# A minibinder for cyclic pyranopterin monophosphate synthase

The starting design, a 63-residue minibinder, laid two helices and their connecting loop against a helix and neighbouring segments of bacterial cyclic pyranopterin monophosphate synthase. Every structure and outcome described here was computed, and none was measured.

Target sequence: MSKLTHLDEQGNARMVDVGGKPVTRRTAVATGRIAMSAEALSAIRDGEVPKGDVLAAARIAGIMAAKKVGELIPLCHPLALDSVSIEFAFDDGGLRATATATLDGKTGVEMEALTATSVALLTIYDMAKAIDKAMTIADIRLLSKTGGKSGDWRAPA

Starting binder: SKSKGEIALEILKRFKKKAEITKGLLPLAEDFEKVFRHQMKIHGITDEELIKEYIAQIFEALQ

Structure prediction before any mutation:
Amino acid sequence: MSKLTHLDEQGNARMVDVGGKPVTRRTAVATGRIAMSAEALSAIRDGEVPKGDVLAAARIAGIMAAKKVGELIPLCHPLALDSVSIEFAFDDGGLRATATATLDGKTGVEMEALTATSVALLTIYDMAKAIDKAMTIADIRLLSKTGGKSGDWRAPA
Amino acid sequence: SKSKGEIALEILKRFKKKAEITKGLLPLAEDFEKVFRHQMKIHGITDEELIKEYIAQIFEALQ
Repeated sequence: MSKLTHLDEQGNARMVDVGGKPVTRRTAVATGRIAMSAEALSAIRDGEVPKGDVLAAARIAGIMAAKKVGELIPLCHPLALDSVSIEFAFDDGGLRATATATLDGKTGVEMEALTATSVALLTIYDMAKAIDKAMTIADIRLLSKTGGKSGDWRAPA
Repeated sequence: SKSKGEIALEILKRFKKKAEITKGLLPLAEDFEKVFRHQMKIHGITDEELIKEYIAQIFEALQ
């Protein structure tokens, strides 16, 4: 059983106009960093954390969290995301997580990207805290968004 | 006093739920396999045929 959309006089389906915004391909990229001891960083890099593969667990957790933004952030609506991905980069004192979220829709996905990033970093903390309780999460921010009515945005360098 | 088989099944059920939440968003198959296999290892579950069967069910839930 299919749900009918609004039809024009010729019987063609048309987009439901909600709030005056068009359906577009919306993308948002967010990033954040967790600073840690050399010992913790080596353990993560070399797969030696007792709780298991840190980055695999963090990726799963971040993507689950992106699906749950509408449950967590009171003014965010539930969204049918098309994709969420999370990439990690090591540096001299920590790990950077960068999340990209996309959907076809009327609302941006900035909060989904930010939440995915944030929960991935929390998962890194949880898995490595026995090695370094002093790890610090910082620099959680939006890097870019595209597809909105007001045009594309990119964070200053 | 749960058997290893009962523990494996409980873990499988949790992982399938997680896979359903994340399905269609990113190919997470390798990530799920790595985390699931580690859970089997820490509970001393070594039956590779069982582990492979359960991983296949997790992959199906990701579709």

The binder's first helix met target I63, M64 and K68, and its loop reached target K67. Its second helix ran past target I60, R59 and A56 to the target loop spanning P50 to D53.

## 1. T22K

Binder T22, in the first helix, rested against target I63 and M64. Replacing it with lysine was predicted to destabilize the complex severely. The candidate could not be placed reliably on the target, perhaps because a long, charged side chain did not fit this nonpolar patch.

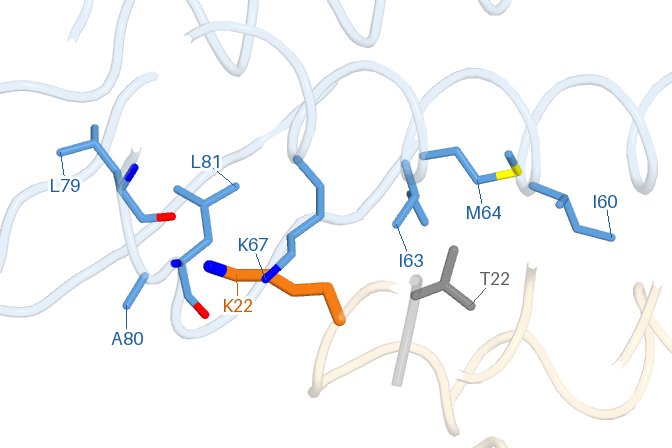
T22K overlaid on the earlier pose near target I63, M64 and K67, with the old side chain gray, the new one orange and target residues blue. The close-ups each come from a single predicted structure, whose polar contacts are dashed; the text follows the consensus of the predictions, so the two can differ.

## 2. L25K

Lysine next replaced L25, a binder loop residue touching target I63, K67 and L81. This candidate was expected to be a far weaker binder. No dependable pose emerged, though repulsion from target K67 was a plausible cause.

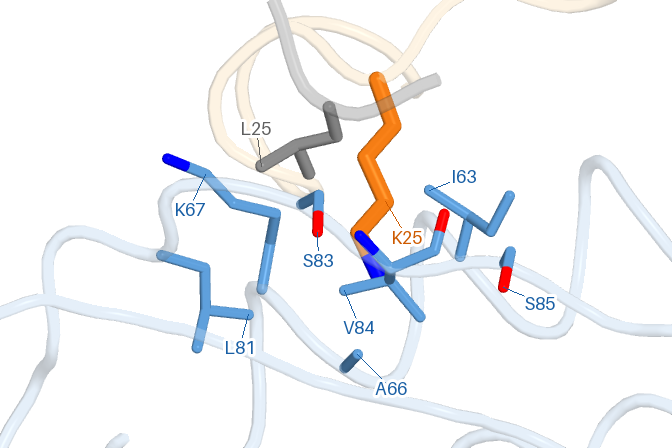
L25K overlaid on the earlier pose near target I63, K67 and L81.

## 3. V35F

In the binder's second helix, V35 lay against target A56 and A57. Phenylalanine here was predicted to impair binding greatly. The arrangement of the complex became uncertain; the alanines probably let the helices approach too closely to admit a ring.

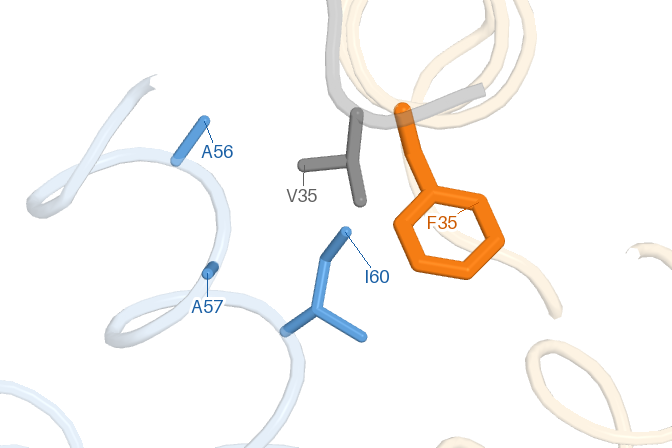
V35F overlaid on the earlier pose near target A56, A57 and I60.

## 4. K18M

Binder K18, which leaned on target M64 from the first helix, became methionine. The edit was predicted to strengthen binding and entered the working design. M18 touched the same partner, so the gain likely came from offering M64 an uncharged, nonpolar neighbour of similar reach.

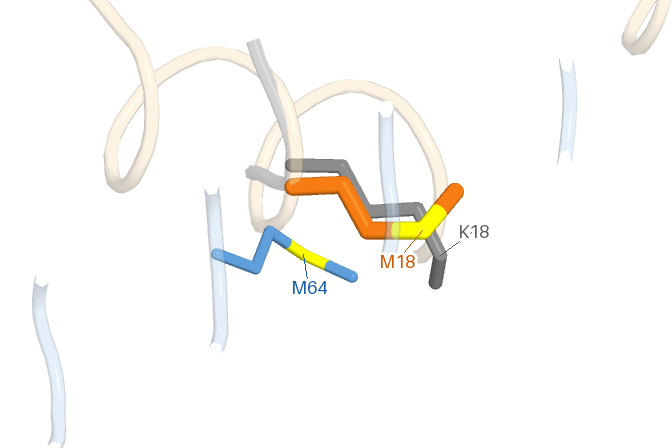
K18M beside target M64.

## 5. T22L

Leucine took the place of binder T22 against target I63 and M64. It was predicted to weaken binding sharply. L22 kept both partners and added target K67, but binder L25 lost target I63. Although leucine suited the patch chemically, its bulk may have crowded the adjoining loop.

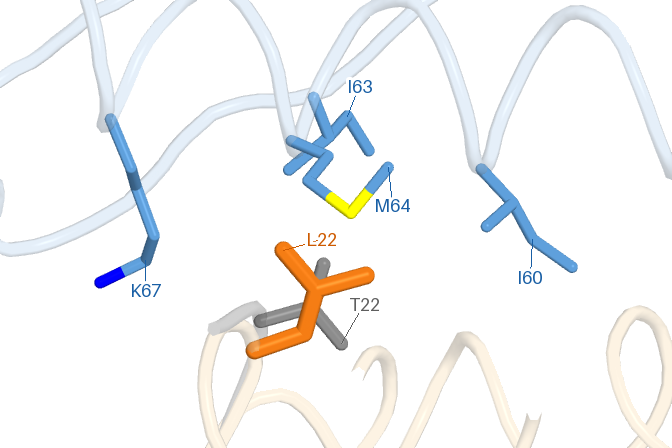
T22L beside target I63, M64 and K67.

## 6. T22E

Glutamate was substituted for the same threonine, facing target I63 and M64. A much weaker binder was expected. E22 retained those contacts and the backbone of binder I21 gained a hydrogen bond to target K67, but binder L25 and L26 left target L81 and S85, respectively. Extra length and a charge against nonpolar surface probably outweighed the new bond.

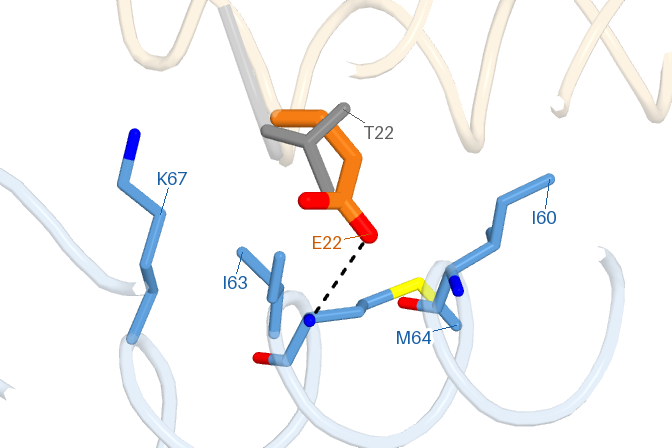
T22E beside target I63, M64 and K67.

## 7. T22W

This candidate carried tryptophan where binder T22 met target I63 and M64. The edit was predicted to destabilize the complex greatly, and no trustworthy pose resulted. Lysine, leucine, glutamate and tryptophan differed in chemistry but were all larger than threonine, suggesting a limit on space.

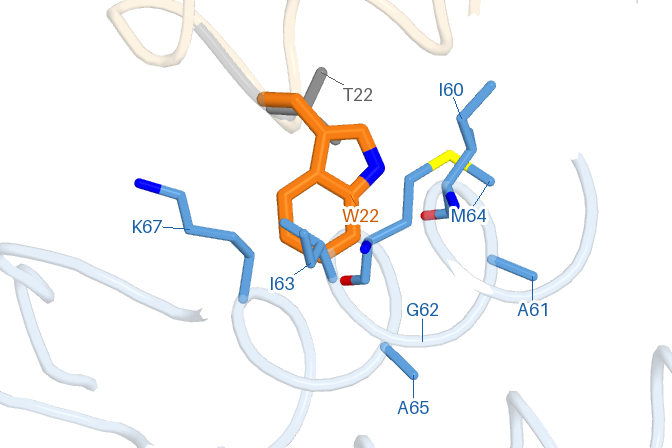
T22W overlaid on the earlier pose near target I60, I63 and M64.

## 8. H38L

From the second helix, binder H38 touched target K51 and G52 and hydrogen-bonded to the backbone of both and of P50. Changing it to leucine was predicted to impair binding. L38 made no lasting target contact, presumably because a hydrocarbon side chain had little to offer the loop's polar backbone.

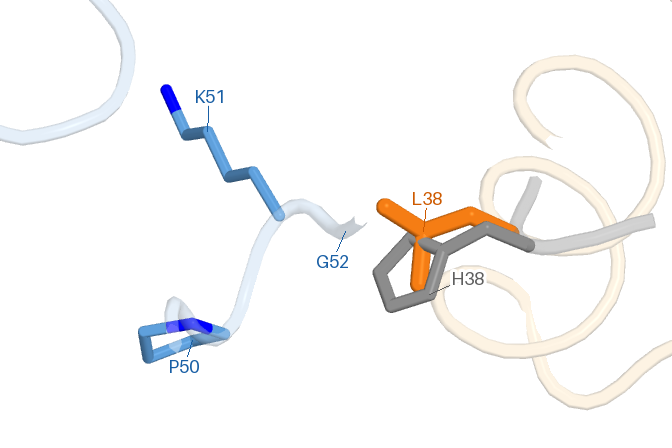
H38L beside target P50, K51 and G52.

## 9. H38D

Aspartate then replaced the histidine that bonded to the target backbone from P50 to G52. This edit was predicted to stabilize the complex and joined K18M in the working design. D38 touched target G52 and hydrogen-bonded to the backbone of target D53. Binder V35 gained target I60 and binder I42 gained target K51, while binder L25 lost target I63. The short carboxylate, a good partner for a backbone NH, may have let the second helix settle closer.

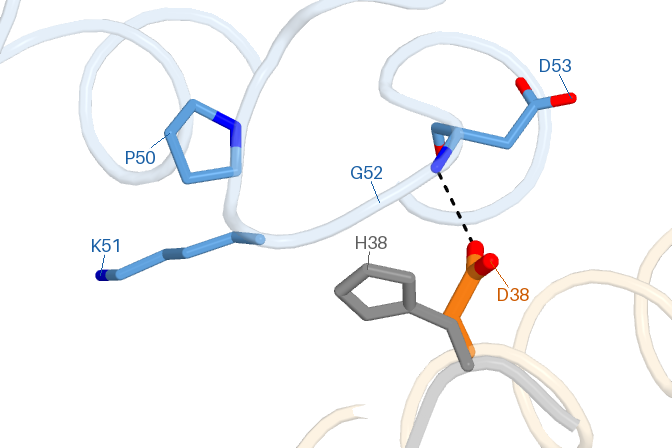
H38D beside target P50, K51, G52 and D53.

## 10. D38E

Binder D38, engaged with target G52 and the D53 backbone, was lengthened by one methylene group. The candidate was expected to be a far weaker binder. E38 kept the hydrogen bond but brought its charge close to that of target D53. Binder K34 also lost target A56, although binder L25 regained target I63. Repulsion between the acids was the likely penalty.

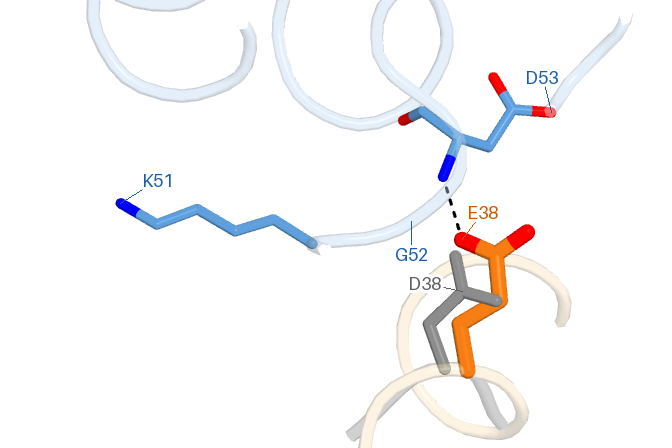
D38E beside target K51, G52 and D53.

## 11. L25E

In the working design, binder L25 now touched target K67 and S83. Glutamate at this position was predicted to improve binding greatly and was carried forward. E25 formed a salt bridge with target K67, hydrogen-bonded to the backbone of target V84 and touched target I63 and S83. Binder L28 also gained target I60. The contrast with L25K pointed to charge complementarity.

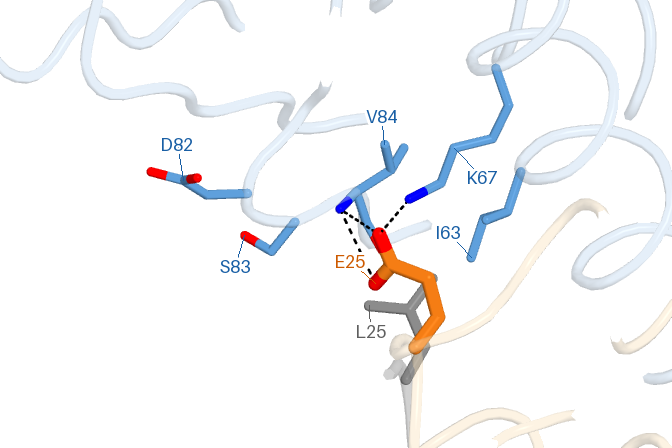
L25E beside target I63, K67, S83 and V84.

## 12. V35W

Tryptophan replaced binder V35, by now nestled against target A56, A57 and I60. The edit was predicted to weaken binding drastically. As with phenylalanine, no convincing placement was found, consistent with a gap too narrow for an aromatic ring.

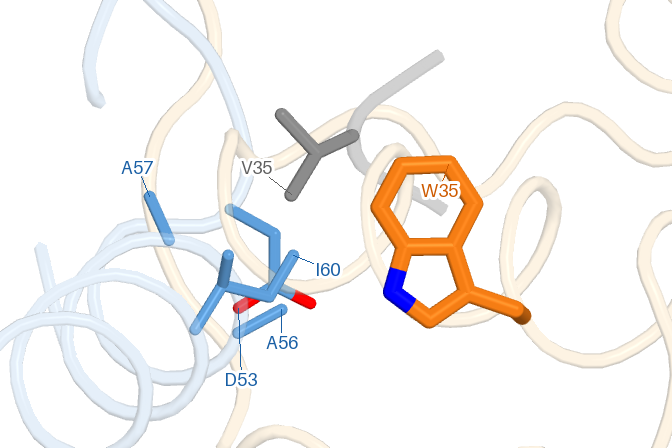
V35W overlaid on the earlier pose near target A56, A57 and I60.

## 13. K13E

This edit reversed the charge of binder K13, a first-helix residue without persistent target contacts. Predicted binding was essentially unchanged, and lysine stayed. E13 also remained clear of the target, which probably explained why its charge mattered so little.

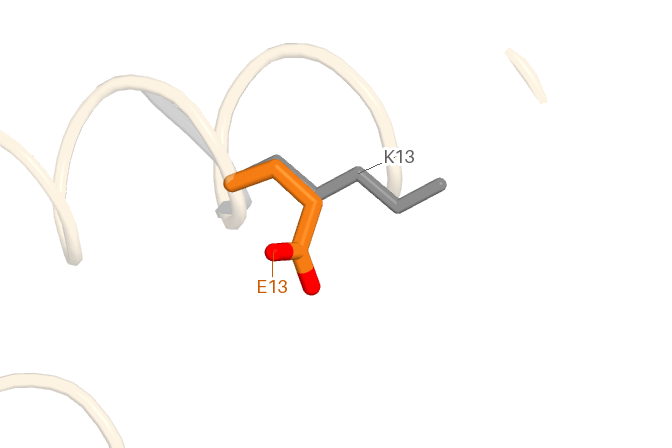
K13E, with no target residue near enough to show.

## 14. L28Q

Binder L28, early in the second helix, covered target R59, I60 and I63. Exchanging it for glutamine was predicted to destabilize the complex severely. Q28 only grazed target I63. Elsewhere, the backbone of binder K23 hydrogen-bonded to target K67 and binder E25 pressed against target V84, but these gains apparently could not replace the lost hydrophobic packing.

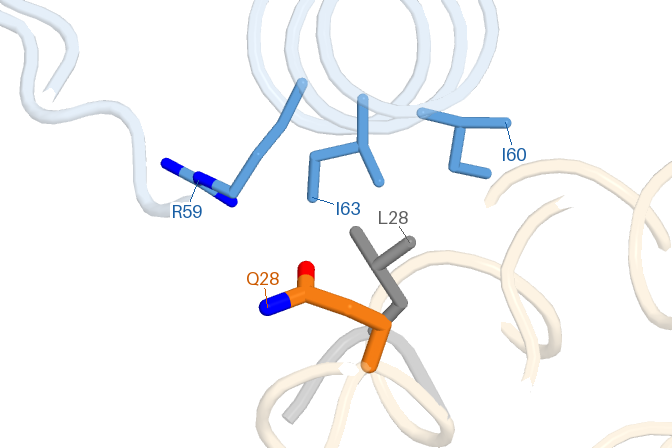
L28Q beside target R59, I60 and I63.

## 15. M18F

Binder M18, lying on target M64, became phenylalanine. The candidate was expected to bind about as well as the working design, which kept methionine. F18 still met target M64, suggesting room for nonpolar side chains of different shapes.

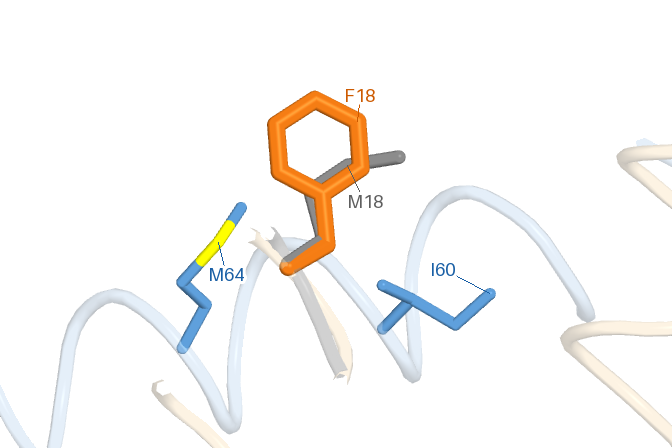
M18F beside target I60 and M64.

## 16. D38Y

Tyrosine replaced binder D38, which touched target G52 and bonded to the D53 backbone. This was predicted to weaken binding. Y38 lay along target P50, K51 and G52 and hydrogen-bonded to the P50 backbone, while binder I42 lost target K51. Like histidine, the ring may have held the helix farther from the loop than aspartate did.

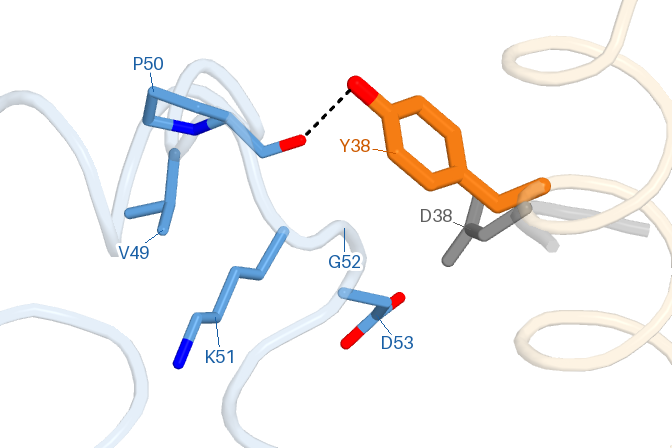
D38Y beside target P50, K51, G52 and D53.

## 17. K34S

Binder K34, touching target A56 from the second helix, was shortened to serine. The predicted stability of the complex hardly moved, and the edit was not kept. S34 instead touched and hydrogen-bonded to target D53, plausibly trading one modest interaction for another.

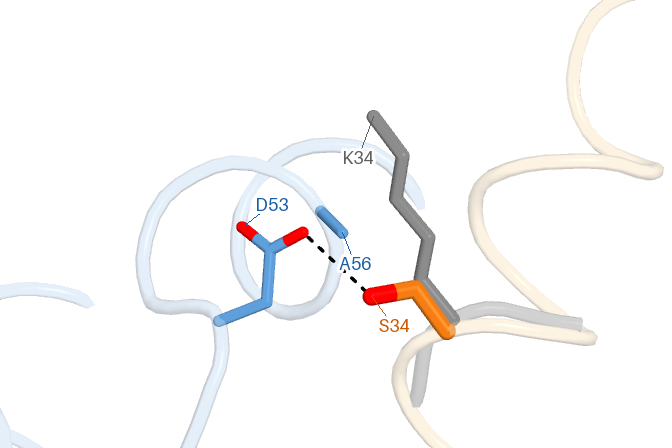
K34S beside target D53 and A56.

## The final design and the target's preferences

The best design overall was K18M+L25E+H38D, expected to be a far stronger binder than the starting design.

Final binder: SKSKGEIALEILKRFKKMAEITKGELPLAEDFEKVFRDQMKIHGITDEELIKEYIAQIFEALQ

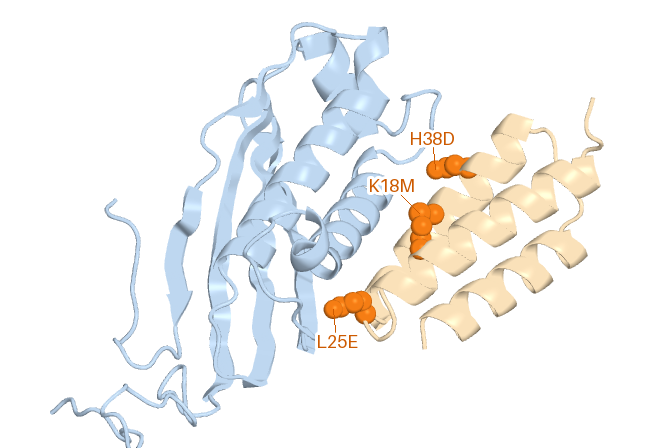
The final complex, with the target pale blue, the binder pale orange and the side chains of K18M+L25E+H38D as orange spheres.

The predictions favored a closely fitted, largely nonpolar centre over target A56, I60, I63 and M64. On the binder, this meant leucine at 28, compact threonine and valine at 22 and 35, and methionine or phenylalanine at 18. Binder I21 and F32 added packing and binder D31 formed a salt bridge with target R59, although none of these was varied.

On either side, the predictions favored acidic binder residues: glutamate at 25 for target K67 and the V84 backbone, and aspartate at 38 for the target D53 backbone. Binder positions 13 and 34 tolerated the single edit tried at each. The binder changes to avoid were larger side chains at 22, aromatic rings at 35, positive charge at 25, polar glutamine at 28, and leucine, tyrosine or the longer acid at 38.